# Mutating a minibinder against kinesin light chain

The target was kinesin light chain from Bdelloidea, possibly a single domain of it.

Target sequence: MGDYSKALEFYEKAHQIFEKALPSNHPGLASSYNNIGEVYRDMGDYSKALEFYEKSLKIREKALPSNHPDLATSYNNIGSVYDKMGDYSKALDFYEKALKIYEKALPPNYPNLSISYGNIGQVYNNMGNYFKALSFLEEALAIQQKTLPPSHPHIKETIRRINNVKKV

Starting binder: MRRSPELDRLFDEVERLAEEVIRLARRRRRGGISPEILALAADFRDAIRALRGRPPLDPEYEEQEKEIAREAREVLREMLRELR

In silico complex, binder last:
Amino acid sequence: MGDYSKALEFYEKAHQIFEKALPSNHPGLASSYNNIGEVYRDMGDYSKALEFYEKSLKIREKALPSNHPDLATSYNNIGSVYDKMGDYSKALDFYEKALKIYEKALPPNYPNLSISYGNIGQVYNNMGNYFKALSFLEEALAIQQKTLPPSHPHIKETIRRINNVKKV
Amino acid sequence: MRRSPELDRLFDEVERLAEEVIRLARRRRRGGISPEILALAADFRDAIRALRGRPPLDPEYEEQEKEIAREAREVLREMLRELR
Repeated sequence: MGDYSKALEFYEKAHQIFEKALPSNHPGLASSYNNIGEVYRDMGDYSKALEFYEKSLKIREKALPSNHPDLATSYNNIGSVYDKMGDYSKALDFYEKALKIYEKALPPNYPNLSISYGNIGQVYNNMGNYFKALSFLEEALAIQQKTLPPSHPHIKETIRRINNVKKV
Repeated sequence: MRRSPELDRLFDEVERLAEEVIRLARRRRRGGISPEILALAADFRDAIRALRGRPPLDPEYEEQEKEIAREAREVLREMLRELR
């Protein structure tokens, strides 16, 4: 528990300094809010994680084009918290927003696309929709196999997820 | 209008500390919170550079910039202690 506590201490001290140093819509403030949100998410404080992720998202929505990858990162982060909270409907809403951005902004078969498909597949598995879960997980695997070495950790994890769905 | 030599020295010191933290965090990649410290030190360096890139305003604003730089220096020194 010391690692989270120390990291949060540094992030909060730095955030207070950045608030004084940077304009209110500066991308550095969005990154600072996001980093604090990530620590709270890893600690299991989902209410605070969402609070800080939403502050980050508000800055990015005002400052960035609608297809910017950093917006997709914010949507993925919020989706992951809703997934951990069991709010799968909201998790899917945010993950699909991220996927739409990645589809417009990135080349086909880019790794972020496979991560999005994997996340969506996992949520459908948690909801008990195993047909859709397999569909998205197999798409993630197809992309990963085209772009990554066979021993890559992402491939291993995706295969594990597929096998878990098939055992149900 | 120009910033005082004292403020320029503080900004220089903060940037140097941030670079040292980055260097040490990269060397100790396995330990503790090194990735978080590395990311934060890079953010401090970039924030100070952004602040330095603005035209200075009035003397009251310069005292605020000095206070910001001193606070950043203190946090960066704490980060160095954590890495060592």

All structures and changes in binding described here were computed, and none was checked by experiment.

## p.Leu40Trp and p.Ile68Asp

Carrying p.Leu40Trp and p.Ile68Asp, the binder was predicted to attach far less firmly than the starting design. Its Leu40, in helix 2, had rested against target Phe10 and Tyr11, and Ile68, in helix 3, against Lys20 and Ala21. No reliable pose emerged; either added bulk or buried charge could have been responsible.

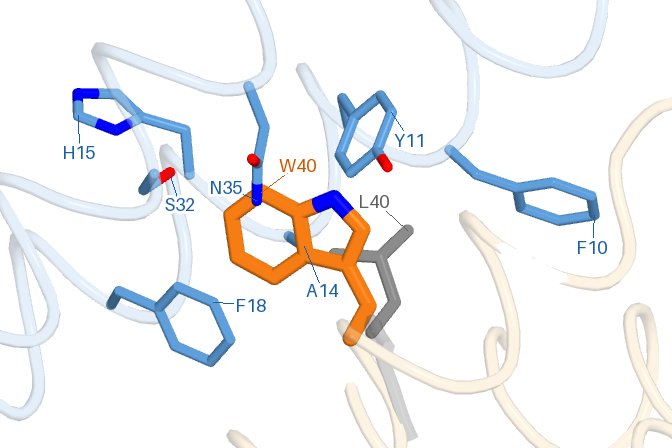
p.Leu40Trp overlaid on the earlier pose near target Phe10 and Tyr11, with the old side chain gray, the new orange and target residues blue. Each close-up shows one of several predicted models, with close polar atoms joined by dashes; the description keeps to bonds found in a majority of the models.

## p.Ala50Arg and p.Glu78Tyr

With p.Ala50Arg and p.Glu78Tyr installed, the design proved a far inferior binder in the model. Binder Ala50 had grazed target His26, while Glu78 had touched Phe10 and paired with Lys13, despite sitting near the like-charged Glu9. Without a trustworthy pose, the cause remained unclear.

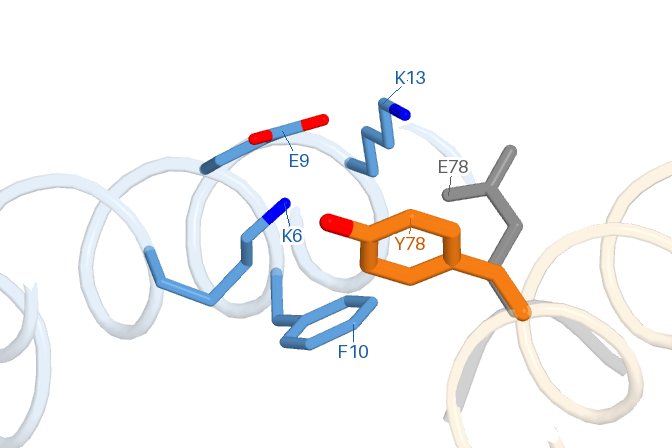
p.Glu78Tyr overlaid on the earlier pose near target Glu9, Phe10 and Lys13.

## p.Glu71Ala and p.Glu74Ala

With p.Glu71Ala and p.Glu74Ala, the binder was predicted to hold the target less firmly. Its Ala71 still touched target Ile17 but lost the salt bridge to Lys20; position 74 made no lasting contact either way. A shorter side chain or less negative charge on helix 3 may have mattered.

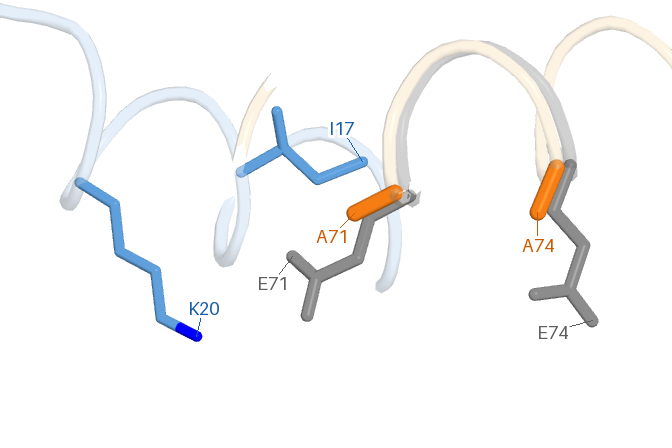
p.Glu71Ala and p.Glu74Ala with target Ile17 and Lys20.

## p.Phe44Tyr and p.Ala72Gly

Making p.Phe44Tyr and p.Ala72Gly sent predicted binding sharply down. Binder Phe44 had nestled among target Ala14, Ile17 and Phe18, and Ala72 had brushed Ile17. No convincing complex formed. A hydroxyl may suit that greasy patch poorly, and glycine may have loosened helix 3.

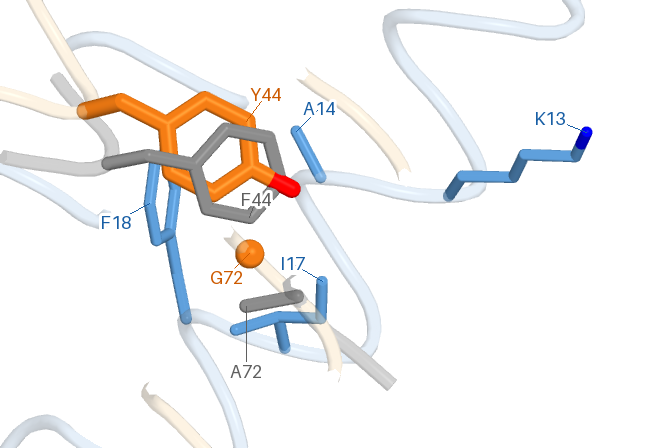
p.Phe44Tyr and p.Ala72Gly near target Ala14, Ile17 and Phe18.

## p.Asp43Met and p.Phe44Tyr

Carrying p.Asp43Met and p.Phe44Tyr, the binder was expected to attach much less firmly. Its Met43 kept aspartate's contact with target Phe18 and reached Ser32, while Tyr44 retained its neighbours and hydrogen-bonded to the Ala14 backbone. These gains did not explain the drop, though burying a hydroxyl can cost more than a hydrogen bond repays.

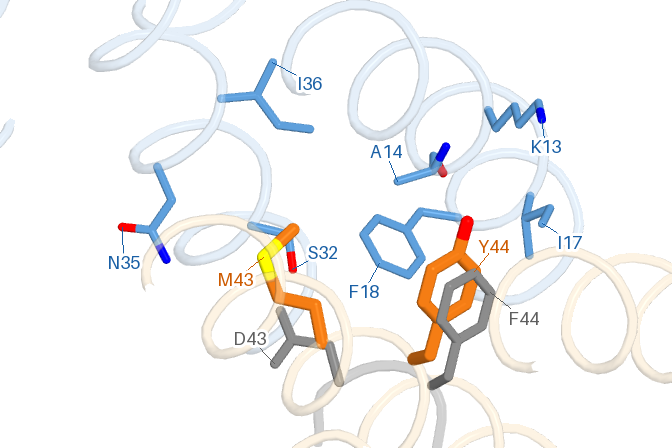
p.Asp43Met and p.Phe44Tyr near target Ala14, Phe18 and Ser32.

## p.Arg54Ile and p.Glu78Tyr

With p.Arg54Ile and p.Glu78Tyr installed, the modelled binder was markedly inferior. Isoleucine could not reproduce the hydrogen bond from binder loop residue Arg54 to the target's Ala21 backbone, nor tyrosine the salt bridge to Lys13. This design also lacked a dependable pose, casting suspicion on Tyr78 without isolating it.

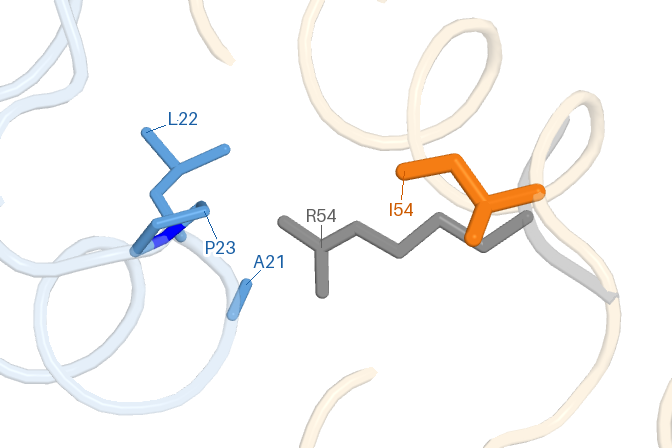
p.Arg54Ile overlaid on the earlier pose near target Ala21, Leu22 and Pro23.

## p.Glu36Arg and p.Ala50Tyr

With p.Glu36Arg and p.Ala50Tyr, the binder held the target more firmly in the prediction, and this design became the current lead. Binder Glu36 had touched target Ala7 and Tyr11. Arg36 lay against Tyr4, Tyr11 and Val39, formed a salt bridge with Asp42 and made a backbone hydrogen bond to Tyr11. Farther along helix 2, Tyr50 covered the target loop at Leu22, Pro23 and His26, which alanine had scarcely reached. Both the complementary charge and the broad ring plausibly helped.

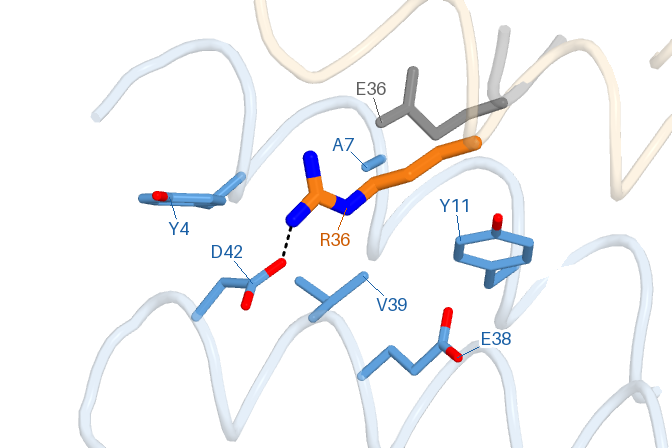
p.Glu36Arg with target Tyr4, Tyr11, Val39 and Asp42.

## p.Arg36Gln and p.Phe44Asp

Introducing p.Arg36Gln and p.Phe44Asp into the current lead lowered predicted binding steeply. No credible pose remained. The binder had given up the charge that paired with target Asp42 and replaced the ring facing Ala14, Ile17 and Phe18 with a carboxylate, probably costly to bury.

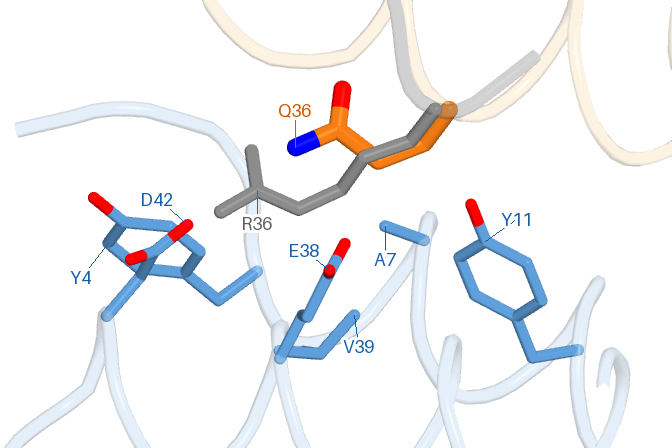
p.Arg36Gln near target Tyr11 and Asp42.

## p.Leu40Phe and p.Asp43Tyr

Carrying p.Leu40Phe and p.Asp43Tyr, the binder was computed to attach far less firmly. In the current lead, Leu40 fitted among target Phe10, Tyr11, Ala14 and Phe18, and Asp43 hydrogen-bonded to Ser31 and Asn35. The mutant could not be placed reliably, perhaps because the rings crowded this region.

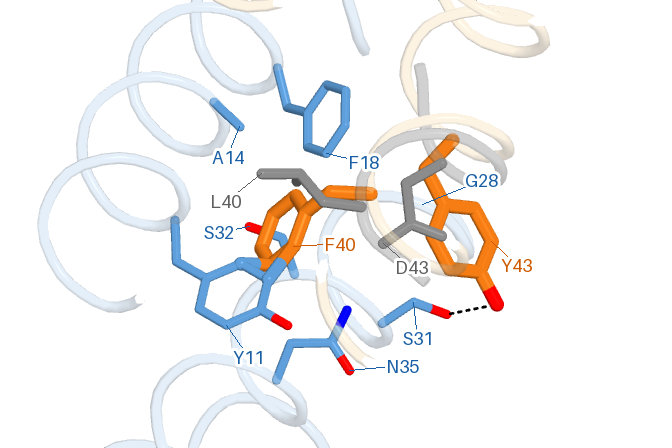
p.Leu40Phe and p.Asp43Tyr near target Tyr11, Phe18 and Asn35.

## p.Glu71Gln and p.Glu78Lys

With p.Glu71Gln and p.Glu78Lys installed, the design was predicted to be a roughly equivalent binder and was not adopted. Its Gln71 and Lys78 still touched target Ile17 and Phe10, respectively, but lost the salt bridges to Lys20 and Lys13. Those pairings seemed dispensable, although Lys78 also traded repulsion from Glu9 for repulsion from Lys13.

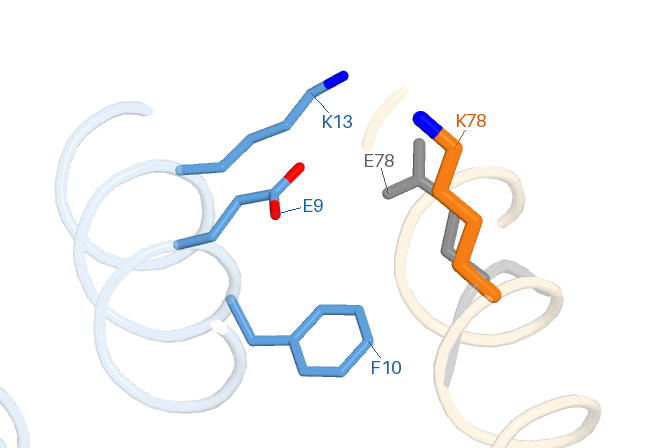
p.Glu78Lys with target Glu9, Phe10 and Lys13.

## p.Phe44Tyr and p.Glu82Tyr

With p.Phe44Tyr and p.Glu82Tyr, the modelled binder held the target less firmly. Its Tyr44 kept phenylalanine's contacts, and Tyr82 stayed against target Lys6 and Phe10 while adding a hydrogen bond to Asp3. The contacts offered no explanation, but Tyr44 had again accompanied a decline.

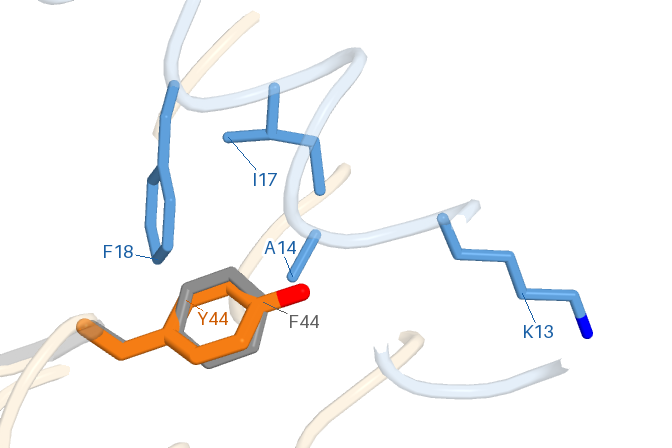
p.Phe44Tyr with target Ala14, Ile17 and Phe18.

## p.Arg36Asn and p.Tyr50Ser

Making p.Arg36Asn and p.Tyr50Ser brought predicted binding down. Binder Asn36 touched target Ala7 and Tyr11 but lost Tyr4, Val39 and Asp42. Ser50 offered a hydrogen bond to His26 in place of the ring's broad packing. This supported the value of the larger side chains without separating their contributions.

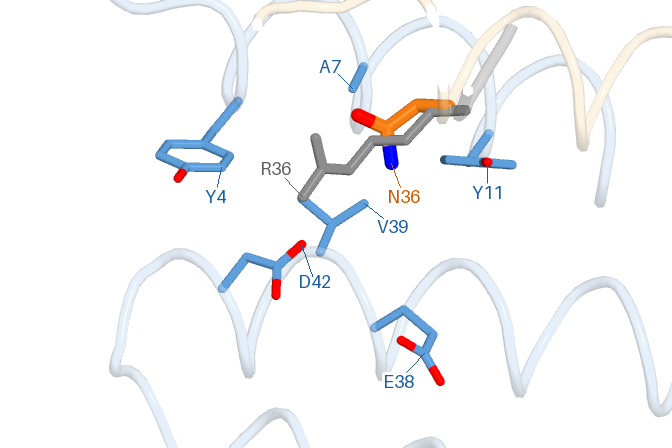
p.Arg36Asn near target Ala7, Tyr11 and Asp42.

## p.Ile33Leu and p.Asp43Gln

Carrying p.Ile33Leu and p.Asp43Gln, the binder was predicted to attach more firmly, and it became the current lead. Its Leu33 added target Ala7 to isoleucine's contacts with Asp3 and Lys6. Gln43 kept Phe18 and the hydrogen bond to Asn35 but lost the one to Ser31. Better packing at 33, or shedding a charge beside Phe18, could have accounted for the gain.

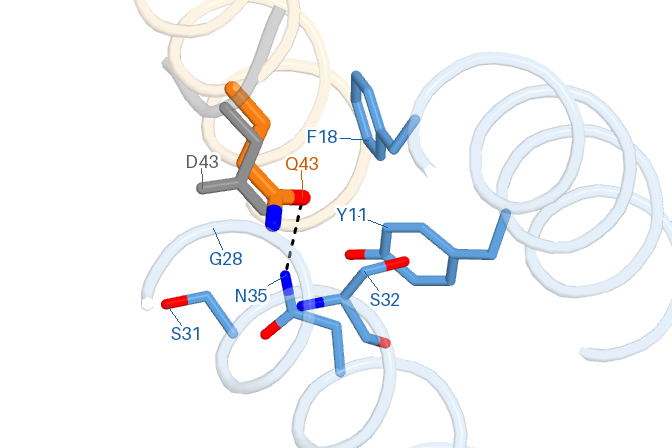
p.Asp43Gln with target Phe18, Ser31 and Asn35.

## p.Gln43Leu and p.Glu82Lys

With p.Gln43Leu and p.Glu82Lys installed, the computed binder was about equivalent, so the current lead stood. Binder Leu43 remained on target Phe18 and exchanged the Asn35 hydrogen bond for packing against Ser31 and Ser32. Lys82 still touched Lys6 and Phe10. Neither that bond nor the acid at 82 appeared essential.

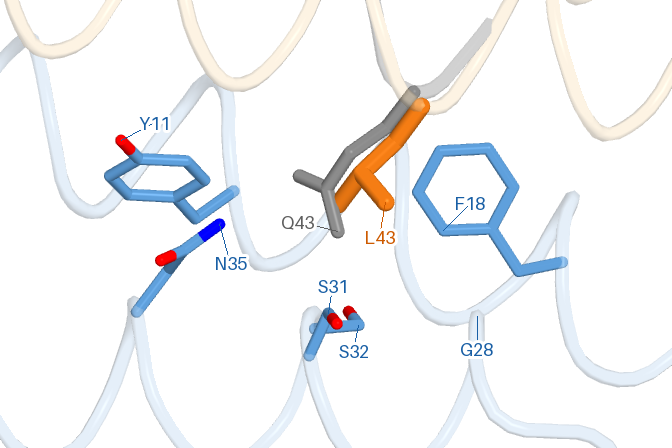
p.Gln43Leu with target Phe18, Ser31, Ser32 and Asn35.

## p.Arg54Glu and p.Glu71Asp

With p.Arg54Glu and p.Glu71Asp, the binder was expected to hold the target about as firmly, and neither mutation was kept. Its Arg54 by now only skimmed target Ala21, so glutamate forfeited little. Asp71 retained Ile17 without the Lys20 salt bridge, again suggesting that this pairing was optional.

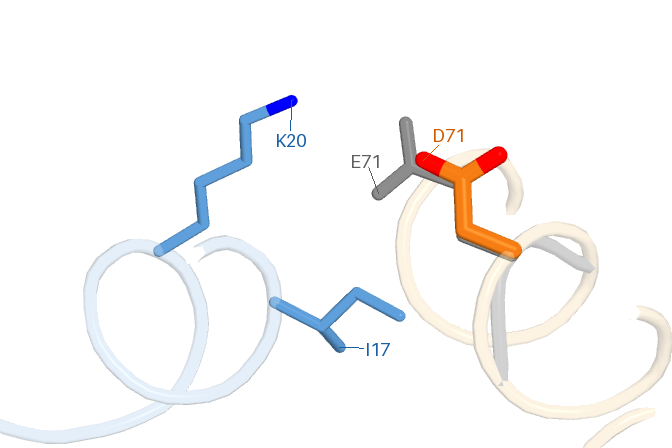
p.Glu71Asp with target Ile17 and Lys20.

## p.Gly31Ala and p.Leu51Tyr

Making p.Gly31Ala and p.Leu51Tyr reduced predicted binding. Binder Ala31 lost glycine's faint contact with target Asp3, although Arg30 gained a salt bridge there. Tyr51 replaced leucine's packing on Ala21 with a hydrogen bond to that residue's backbone. Lost nonpolar contact or strain in the binder loop may have been responsible.

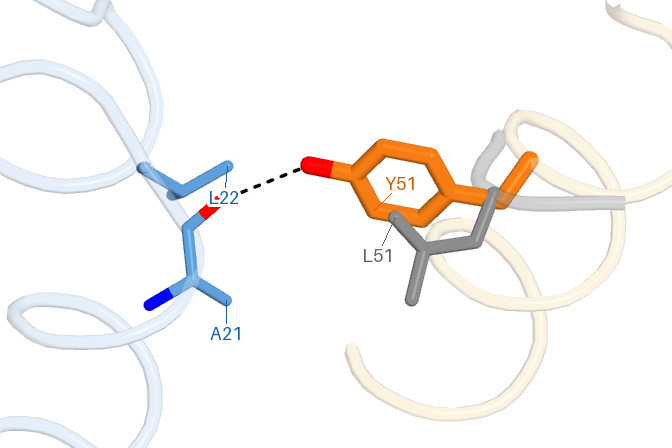
p.Leu51Tyr near target Ala21 and Leu22, with the old binder overlaid on the new pose.

## p.Arg30Lys and p.Val75Ile

Carrying p.Arg30Lys and p.Val75Ile, the binder was predicted to attach with similar firmness, leaving the current lead in place. Its Lys30, like arginine, only grazed target Asp3. Ile75 extended valine's contact with Lys13 to Ile17, without evident benefit.

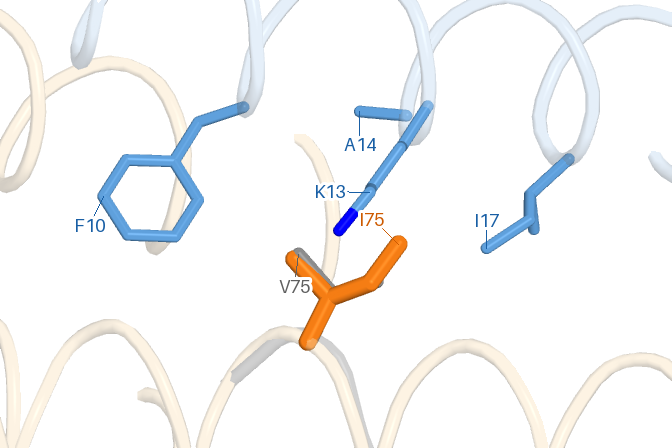
p.Val75Ile with target Lys13 and Ile17.

## p.Arg30Gly and p.Met79Ala

With p.Arg30Gly and p.Met79Ala installed, the design was an essentially equivalent binder in the model and was not retained. Its Gly30 lost a marginal contact with target Asp3. Ala79 still touched Phe10, and binder Val75 now reached that ring too, perhaps compensating for the missing methionine.

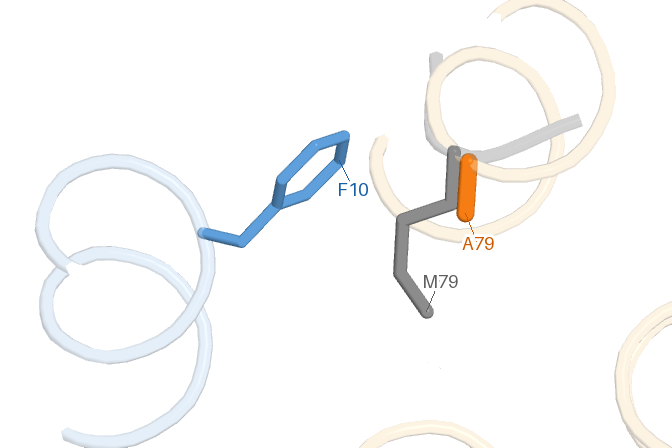
p.Met79Ala with target Phe10.

## The final design

The best design carried p.Ile33Leu, p.Glu36Arg, p.Asp43Gln and p.Ala50Tyr, all in helix 2. It had a confidently modelled interface and was predicted to bind better than the starting design.

Final binder: MRRSPELDRLFDEVERLAEEVIRLARRRRRGGLSPRILALAAQFRDAIRYLRGRPPLDPEYEEQEKEIAREAREVLREMLRELR

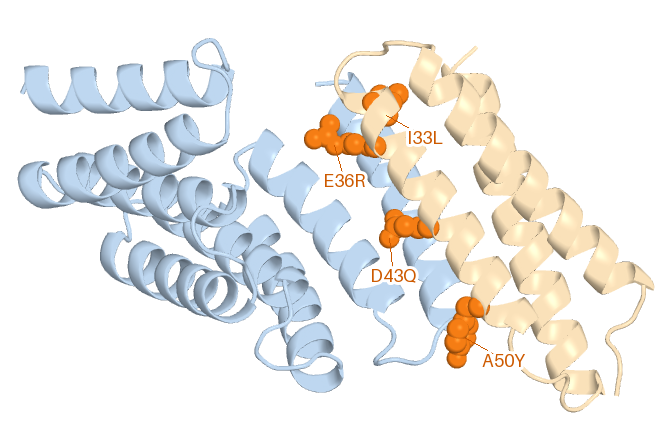
The final complex, with the target pale blue, the binder pale orange and the mutated side chains as orange spheres.

## What this target wants

The predictions favored a nonpolar centre on binder helix 2, with Leu40 and Phe44 covering the target surface formed by Phe10, Tyr11, Ala14, Ile17 and Phe18. Around it, they favored a long cation at 36 to reach target Asp42, an aromatic ring at 50 against the Leu22, Pro23 and His26 loop, leucine at 33, and neutral glutamine or leucine at 43. Binder Leu51 and Ile68 supplied aliphatic packing on target Ala21. Most of helix 3's contacts seemed more forgiving, with its salt bridges and Met79 replaceable.

Designs fared worse with aromatics at binder position 40, tyrosine at 43, 44, 51 or 78, aspartate at 44 or 68, or shorter side chains replacing Arg36 and Tyr50. Because mutations always came in pairs, these preferences remained inferences. Overall, the models favored preserving the nonpolar centre and extending contact at its edges, while an extra hydrogen bond was no guarantee of improvement.